Interviewer: We start with an antibody Fv against a DUF5659 domain-containing protein from Lachnospiraceae.

The target sequence: MVSSNITGKKYDPASVAYIANIKQSYLYLRNNANLLDILYTNTKSGSLVFVFEKNDQLKELYELWNRHELV

The starting design: VH: EVQLVESGGGLVKPGGSLRLSCAASGFTFSDLSMNWVRQAPGKGLEWVGRIESKARGSPTDYAAPVKGRFTISRDDSKNTLYLQMNSLKSEDTAVYYCTTRIADPEEFRLSDYWGQGTLVTVSS VL: QSVLTQPPSVSGAPGQRVTISCTGSSSNMRPSSLVYWYQQLPGTAPKLIIYGNNNRPSGVPDRFSASKSGPSASLAITGLQAEDEADYYCQSSGKKNPKAYVFGTGTKVTVL

Numbering is sequential along each chain, with H: for heavy, L: for light and no prefix for the target. How does the Fv sit?

Designer: These binders exist only on a computer, so every structure and binding effect is a prediction. The Fv straddles the target helix running from D56 to R67. L:S32 and the backbone of L:L34 hydrogen-bond to E60, while L:S33, L:P98 and L:K99 rest against Q57, K59 and E63, respectively.

H:S33, H:R50 and H:E52 gather around R67, with H:R56 against N66. On the target's tail, H:R101 forms a salt bridge with E69 and L:Y51 meets V71. H:F108 reaches Y26 and R30 on another helix.

Interviewer: The first round combines H:R50K and H:R101P. What happens?

Designer: The pair is predicted to impair binding severely, and no reliable pose emerges. Lysine keeps the charge of H:R50, but proline cannot make the salt bridge to E69 and constrains CDR-H3. That is a plausible cause, though the two substitutions aren't separated.

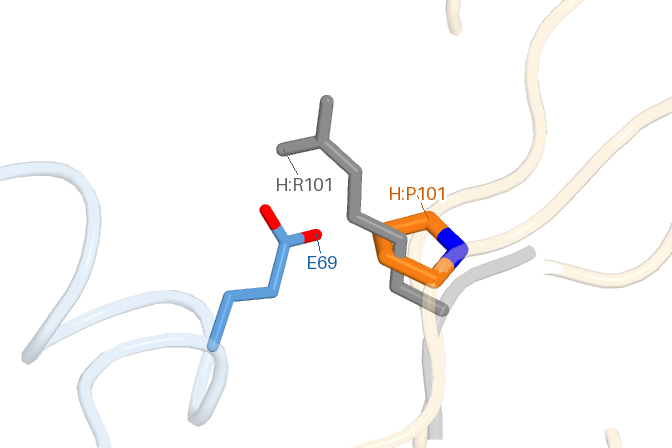
H:R101P near E69, with the old side chain gray, the new one orange and target residues blue, as in all close-ups. Each close-up shows one of several predicted models, with close polar atoms joined by dashes; the text follows the consensus of the predictions, so the two can differ.

Interviewer: What about H:R56H, H:E107Q, H:F108Y and L:S33D together?

Designer: The predicted effect is negative. The original residues touch N66, Y26, R30 and Q57, with H:E107 lacking a steady partner. The variant's placement is too uncertain to show which change matters.

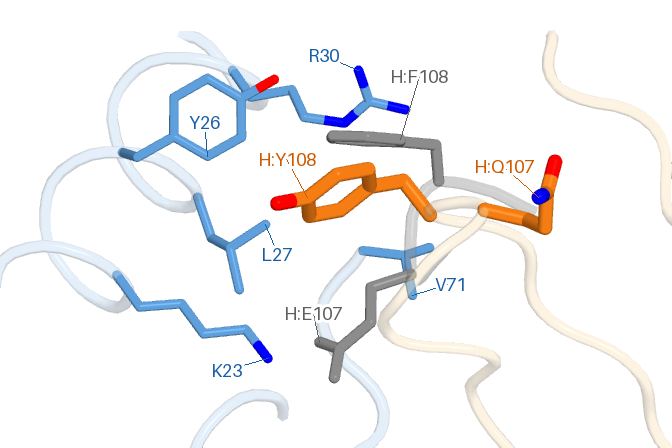
H:F108Y and H:E107Q with K23, Y26, L27, R30 and V71.

Interviewer: And H:S33D with H:A103V?

Designer: That is computed to be strongly unfavorable, with no dependable pose. Aspartate might seem a good partner for R67, but both substitutions enlarge small residues, one against R67 and one grazing H68 and V71. Crowding is possible at either site.

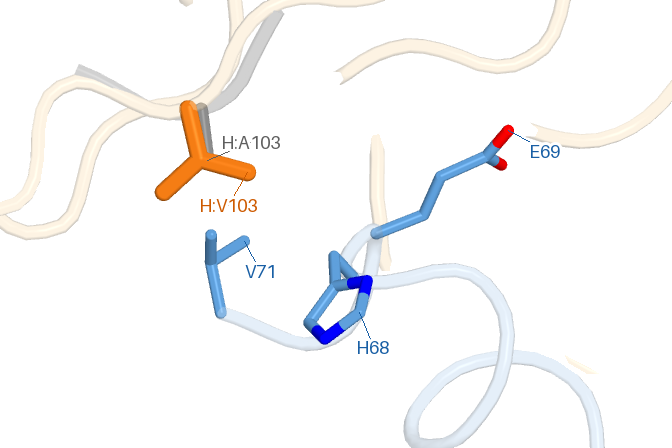
H:A103V with H68, E69 and V71.

Interviewer: What does H:E52Y do?

Designer: It is predicted to be harmless, with no real gain. The CDR-H2 glutamate lies against R67. Tyrosine keeps that contact and adds packing and a hydrogen bond to E63, which also gains a salt bridge from H:R50. The contacts don't explain why this brings no benefit, and the starting design stays.

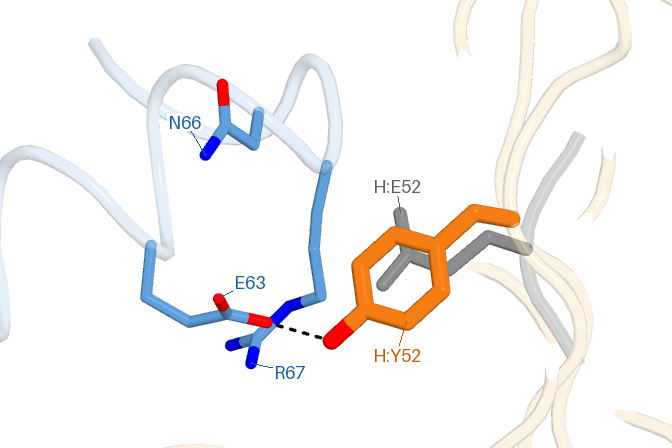
H:E52Y with E63, N66 and R67.

Interviewer: How about H:P105E?

Designer: Predicted binding is essentially unchanged, so it isn't kept. The CDR-H3 proline has no steady contact, whereas glutamate forms a salt bridge with K23. Exposed charge pairs often yield little, because water already satisfies both partners, and that may apply here.

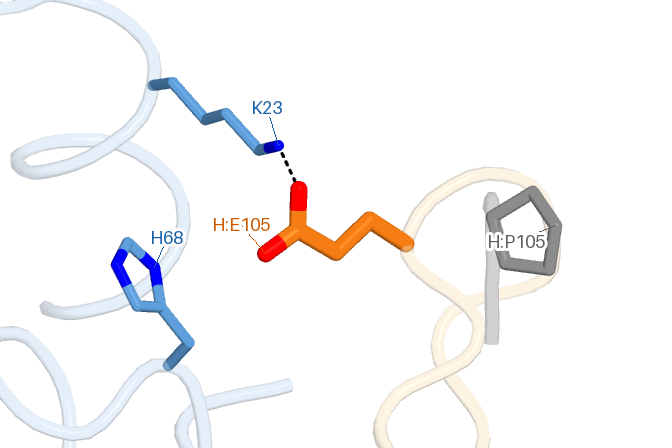
H:P105E with K23 and H68, the old binder laid onto the new pose.

Interviewer: Over on the light chain, L:L34P?

Designer: It is predicted to be harmful, and the pose becomes uncertain. This CDR-L1 leucine meets E60 through both packing and a backbone hydrogen bond. Proline has no amide hydrogen to donate and a much shorter reach, so it probably compromises both.

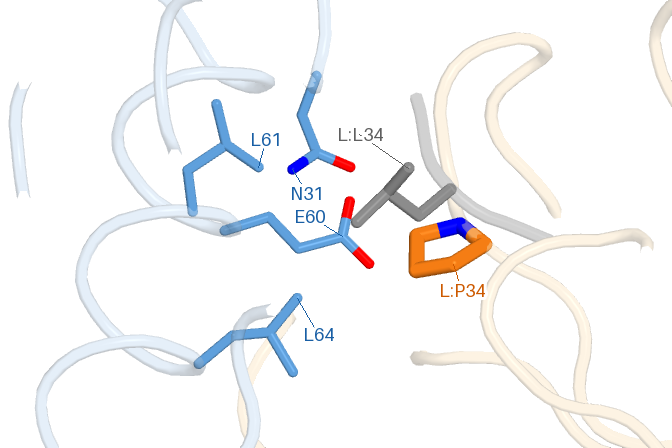
L:L34P with N31, E60, L61 and L64.

Interviewer: What if H:F108Y comes alone?

Designer: The computed effect is neutral, and it isn't adopted. Tyrosine lies against Y26 and R30 just as phenylalanine does. This suggests that the earlier four-way loss involves the other substitutions.

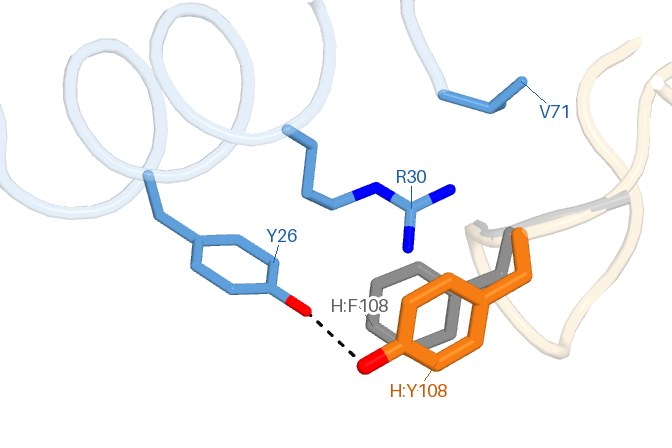
H:F108Y with Y26, R30 and V71.

Interviewer: And H:S33L by itself?

Designer: Leucine there is predicted to impair binding greatly, leaving no trustworthy pose. This isolates the CDR-H1 position. Serine fits against R67, and a bulkier, nonpolar side chain probably suits that charged spot poorly.

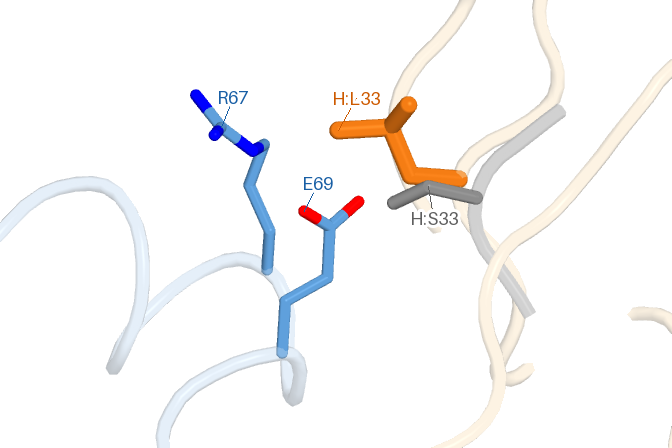
H:S33L with R67 and E69.

Interviewer: The next round pairs H:S33R with H:L110V.

Designer: The predicted effect is strongly negative, without a settled pose. Arginine would bring bulk and positive charge beside R67, while valine shortens a residue that only brushes E69 and V71. The leucine result makes H:S33R the likelier cause.

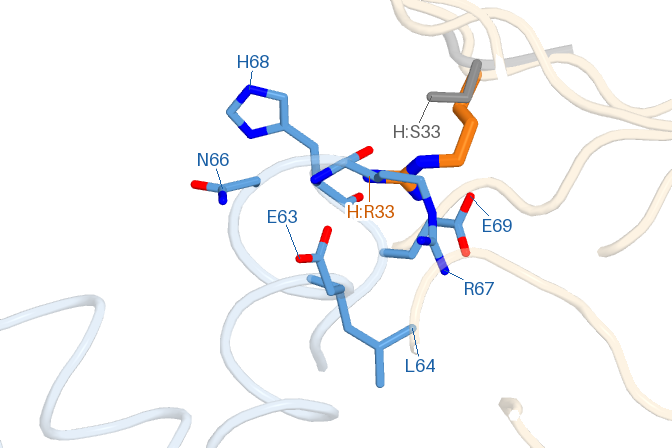
H:S33R with E63, L64, N66, R67, H68 and E69, the variant laid onto the earlier design's pose.

Interviewer: What comes of H:R50Y, H:R101F, L:S32M and L:Y36N?

Designer: The set is computed to be highly unfavorable, and its placement is unreliable. Phenylalanine cannot keep the salt bridge to E69, and methionine lacks serine's hydroxyl for E60. The residues beside R67 and L64 change too, so no single cause stands out.

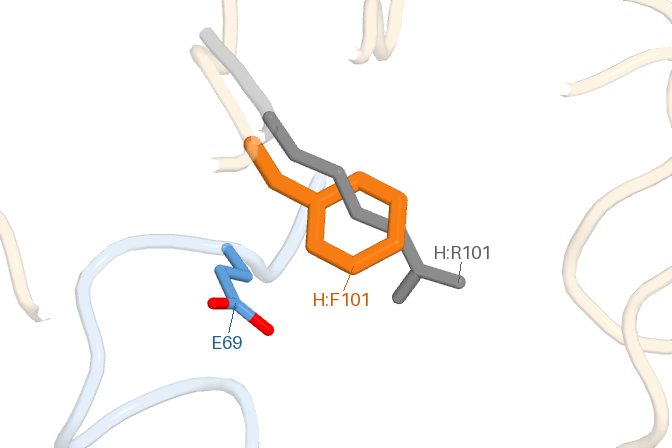
H:R101F with E69.

Interviewer: How do L:S93N and L:P98Y fare?

Designer: They are predicted to improve binding, and the variant becomes the best design so far. Both are in CDR-L3. Serine hardly reaches E60, while the longer asparagine packs and hydrogen-bonds there. Proline touches only K59, whereas tyrosine lies along D56, K59 and E60, hydrogen-bonds to the backbone of D56 and bonds to R67 through its own backbone. L:K99 also gains a salt bridge with E63. Either substitution could contribute.

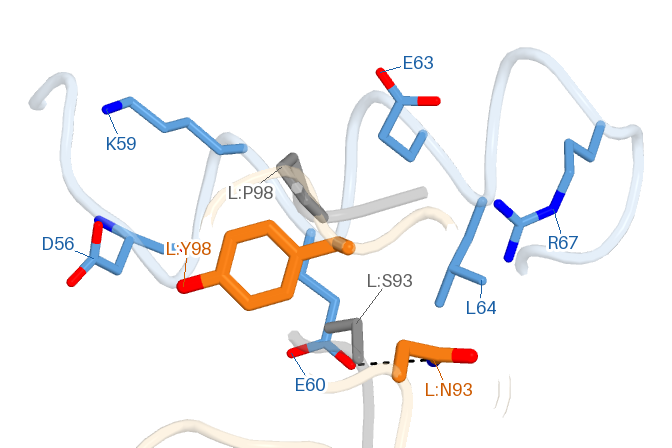
L:P98Y and L:S93N with D56, K59, E60, E63, L64 and R67.

Interviewer: From there, what does L:Y98L do?

Designer: It is predicted to impair binding, so tyrosine stays. Leucine still covers K59 and E60 but loses the D56 contact and both hydrogen bonds. Tyrosine's reach and hydroxyl seem to supply something that hydrophobic packing alone does not.

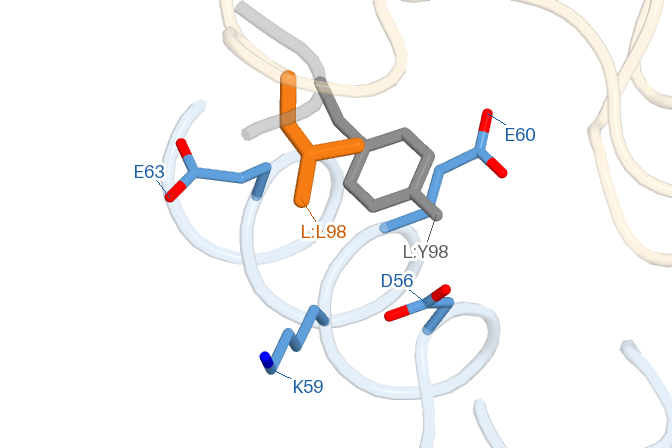
L:Y98L with D56, K59, E60 and E63.

Interviewer: And L:R30L, L:S33F, L:Y98F and L:K99F together?

Designer: The combination is computed to be unfavorable. The salt bridges from L:R30 to D56 and from L:K99 to E63 vanish, as do the hydrogen bonds of L:Y98. L:F33 gains packing on N32, A33, Q57 and L61, and L:F99 on E63 and R67. The pose shifts, rearranging CDR-H2 around R67. Apparently the added packing doesn't repay the lost polar contacts.

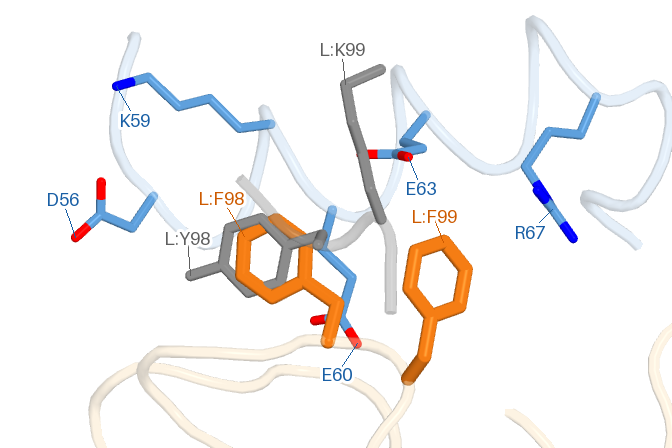
L:Y98F and L:K99F with D56, K59, E60, E63 and R67.

Interviewer: What about just L:K99H?

Designer: The predicted effect is negative. Lysine forms a salt bridge with E63, which the shorter, mostly neutral histidine scarcely reaches. H:R56 pairs with E63 instead, but seemingly doesn't compensate.

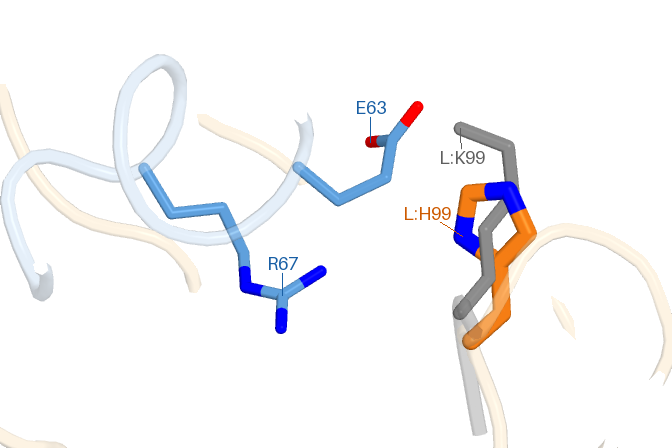
L:K99H with E63 and R67.

Interviewer: Next come H:A103G and L:L34S.

Designer: Together they are predicted to be harmful. Serine keeps the backbone bond to E60 but loses leucine's packing. Glycine gains a backbone hydrogen bond with H68, while H:R56 pairs with E63 and H:P105 meets L27. The lost packing or a more flexible CDR-H3 could outweigh those gains.

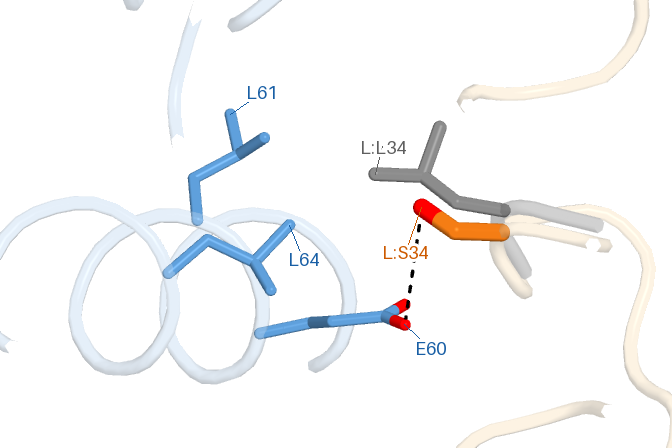
L:L34S with E60, L61 and L64.

Interviewer: What happens with L:S32D?

Designer: It is predicted to be helpful, giving a new best design so far. By now the serine rests against Q57, and aspartate does the same. Nearby, L:R30 switches its salt bridge from D56 to E60. The new charge may help orient that arginine, though the direct contact doesn't explain the gain.

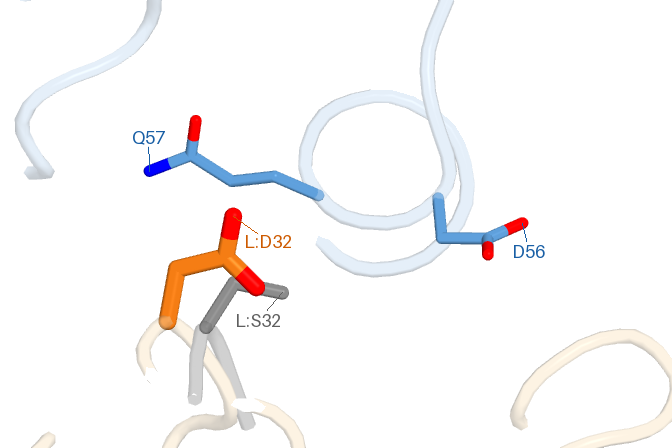
L:S32D with D56 and Q57.

Interviewer: On that background, how is H:S33Y?

Designer: It is computed to be unfavorable and is dropped. Serine now only skims R67 and E69, whereas tyrosine presses against both and hydrogen-bonds to E69. Across the interface, however, L:N93 loses its packing on E60. As with the other replacements here, extra bulk may disturb the fit.

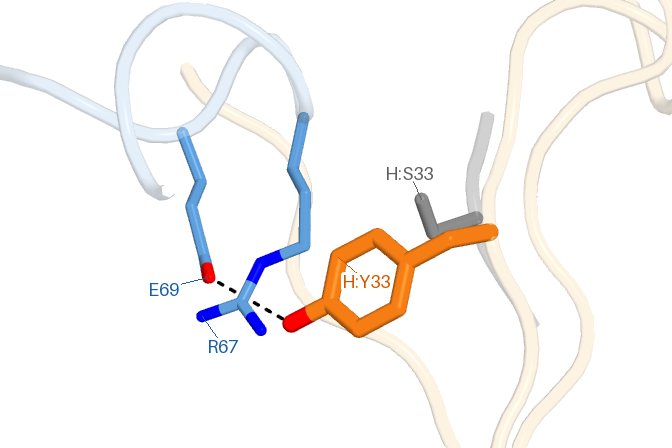
H:S33Y with R67 and E69.

Interviewer: And a round with H:E52Y, H:P105E, H:F108L and H:R109Y?

Designer: These are predicted to improve binding and are all kept. H:Y52 replaces a like-charge encounter with E63 by a hydrogen bond, and H:E105 forms a salt bridge with K23. H:L108 retains packing on R30 but gives up Y26, L27 and a backbone bond to R30. H:Y109, like the arginine, just grazes V71.

E63 exchanges its salt bridge with L:K99 for one with H:R50, H:R56 hydrogen-bonds to N66, and L:L34 reaches L64. The first two substitutions are computed to be neutral singly on the starting design, so the gain could come from the other two, the combination or the changed light chain.

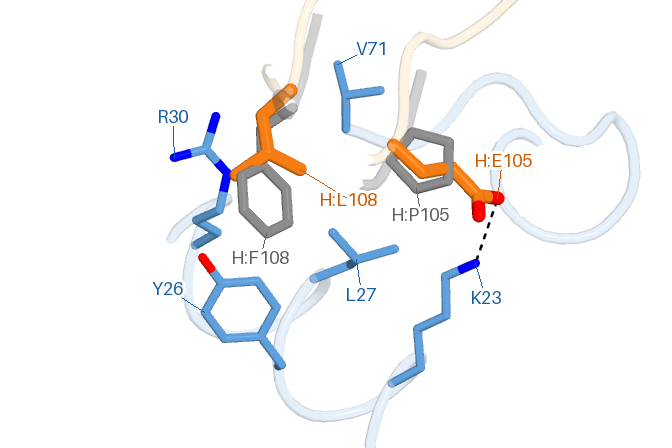
H:F108L and H:P105E with K23, Y26, L27, R30 and V71.

Interviewer: Which design comes out best overall?

Designer: That one, with a confidently modelled interface and predicted binding far better than the start. It carries H:E52Y, H:P105E, H:F108L, H:R109Y, L:S32D, L:S93N and L:P98Y.

Its sequence: VH: EVQLVESGGGLVKPGGSLRLSCAASGFTFSDLSMNWVRQAPGKGLEWVGRIYSKARGSPTDYAAPVKGRFTISRDDSKNTLYLQMNSLKSEDTAVYYCTTRIADEEELYLSDYWGQGTLVTVSS VL: QSVLTQPPSVSGAPGQRVTISCTGSSSNMRPDSLVYWYQQLPGTAPKLIIYGNNNRPSGVPDRFSASKSGPSASLAITGLQAEDEADYYCQSNGKKNYKAYVFGTGTKVTVL

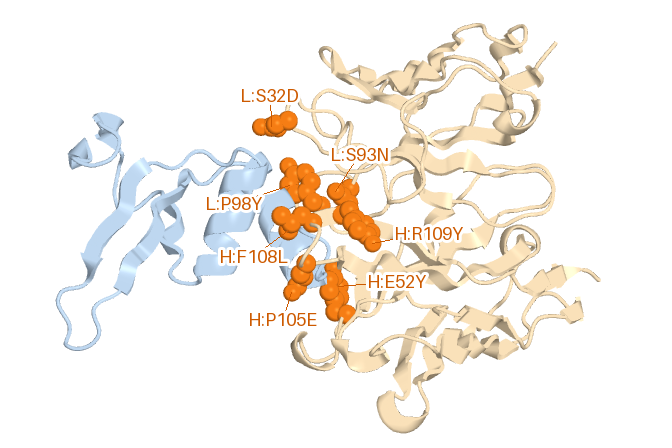
The whole final complex, with the target pale blue, the binder pale orange and side chains that differ from the start as orange spheres.

Interviewer: So what does this target want from a binder?

Designer: The predictions favor polar and charged partners along the D56 to R67 helix and its tail. E60 is a hub, held by asparagine at L:93, arginine at L:30 and the backbone and side chain of leucine at L:34. Tyrosine at L:98 extends the contact to D56, and aspartate is preferred to serine at L:32.

Around E63 and R67, the best design uses H:R50, H:Y52 and L:K99, while H:R101 pairs with E69. Both arginines look worth keeping, though neither is changed alone. The edge facing K23 and R30 seems more tolerant, accepting glutamate at H:105 and tyrosine or leucine at H:108.

The predictions argue against enlarging H:S33, putting proline at L:34, shortening L:K99 to histidine or trading polar anchors for hydrophobic bulk. On this target, additional contacts alone do not reliably improve predicted binding.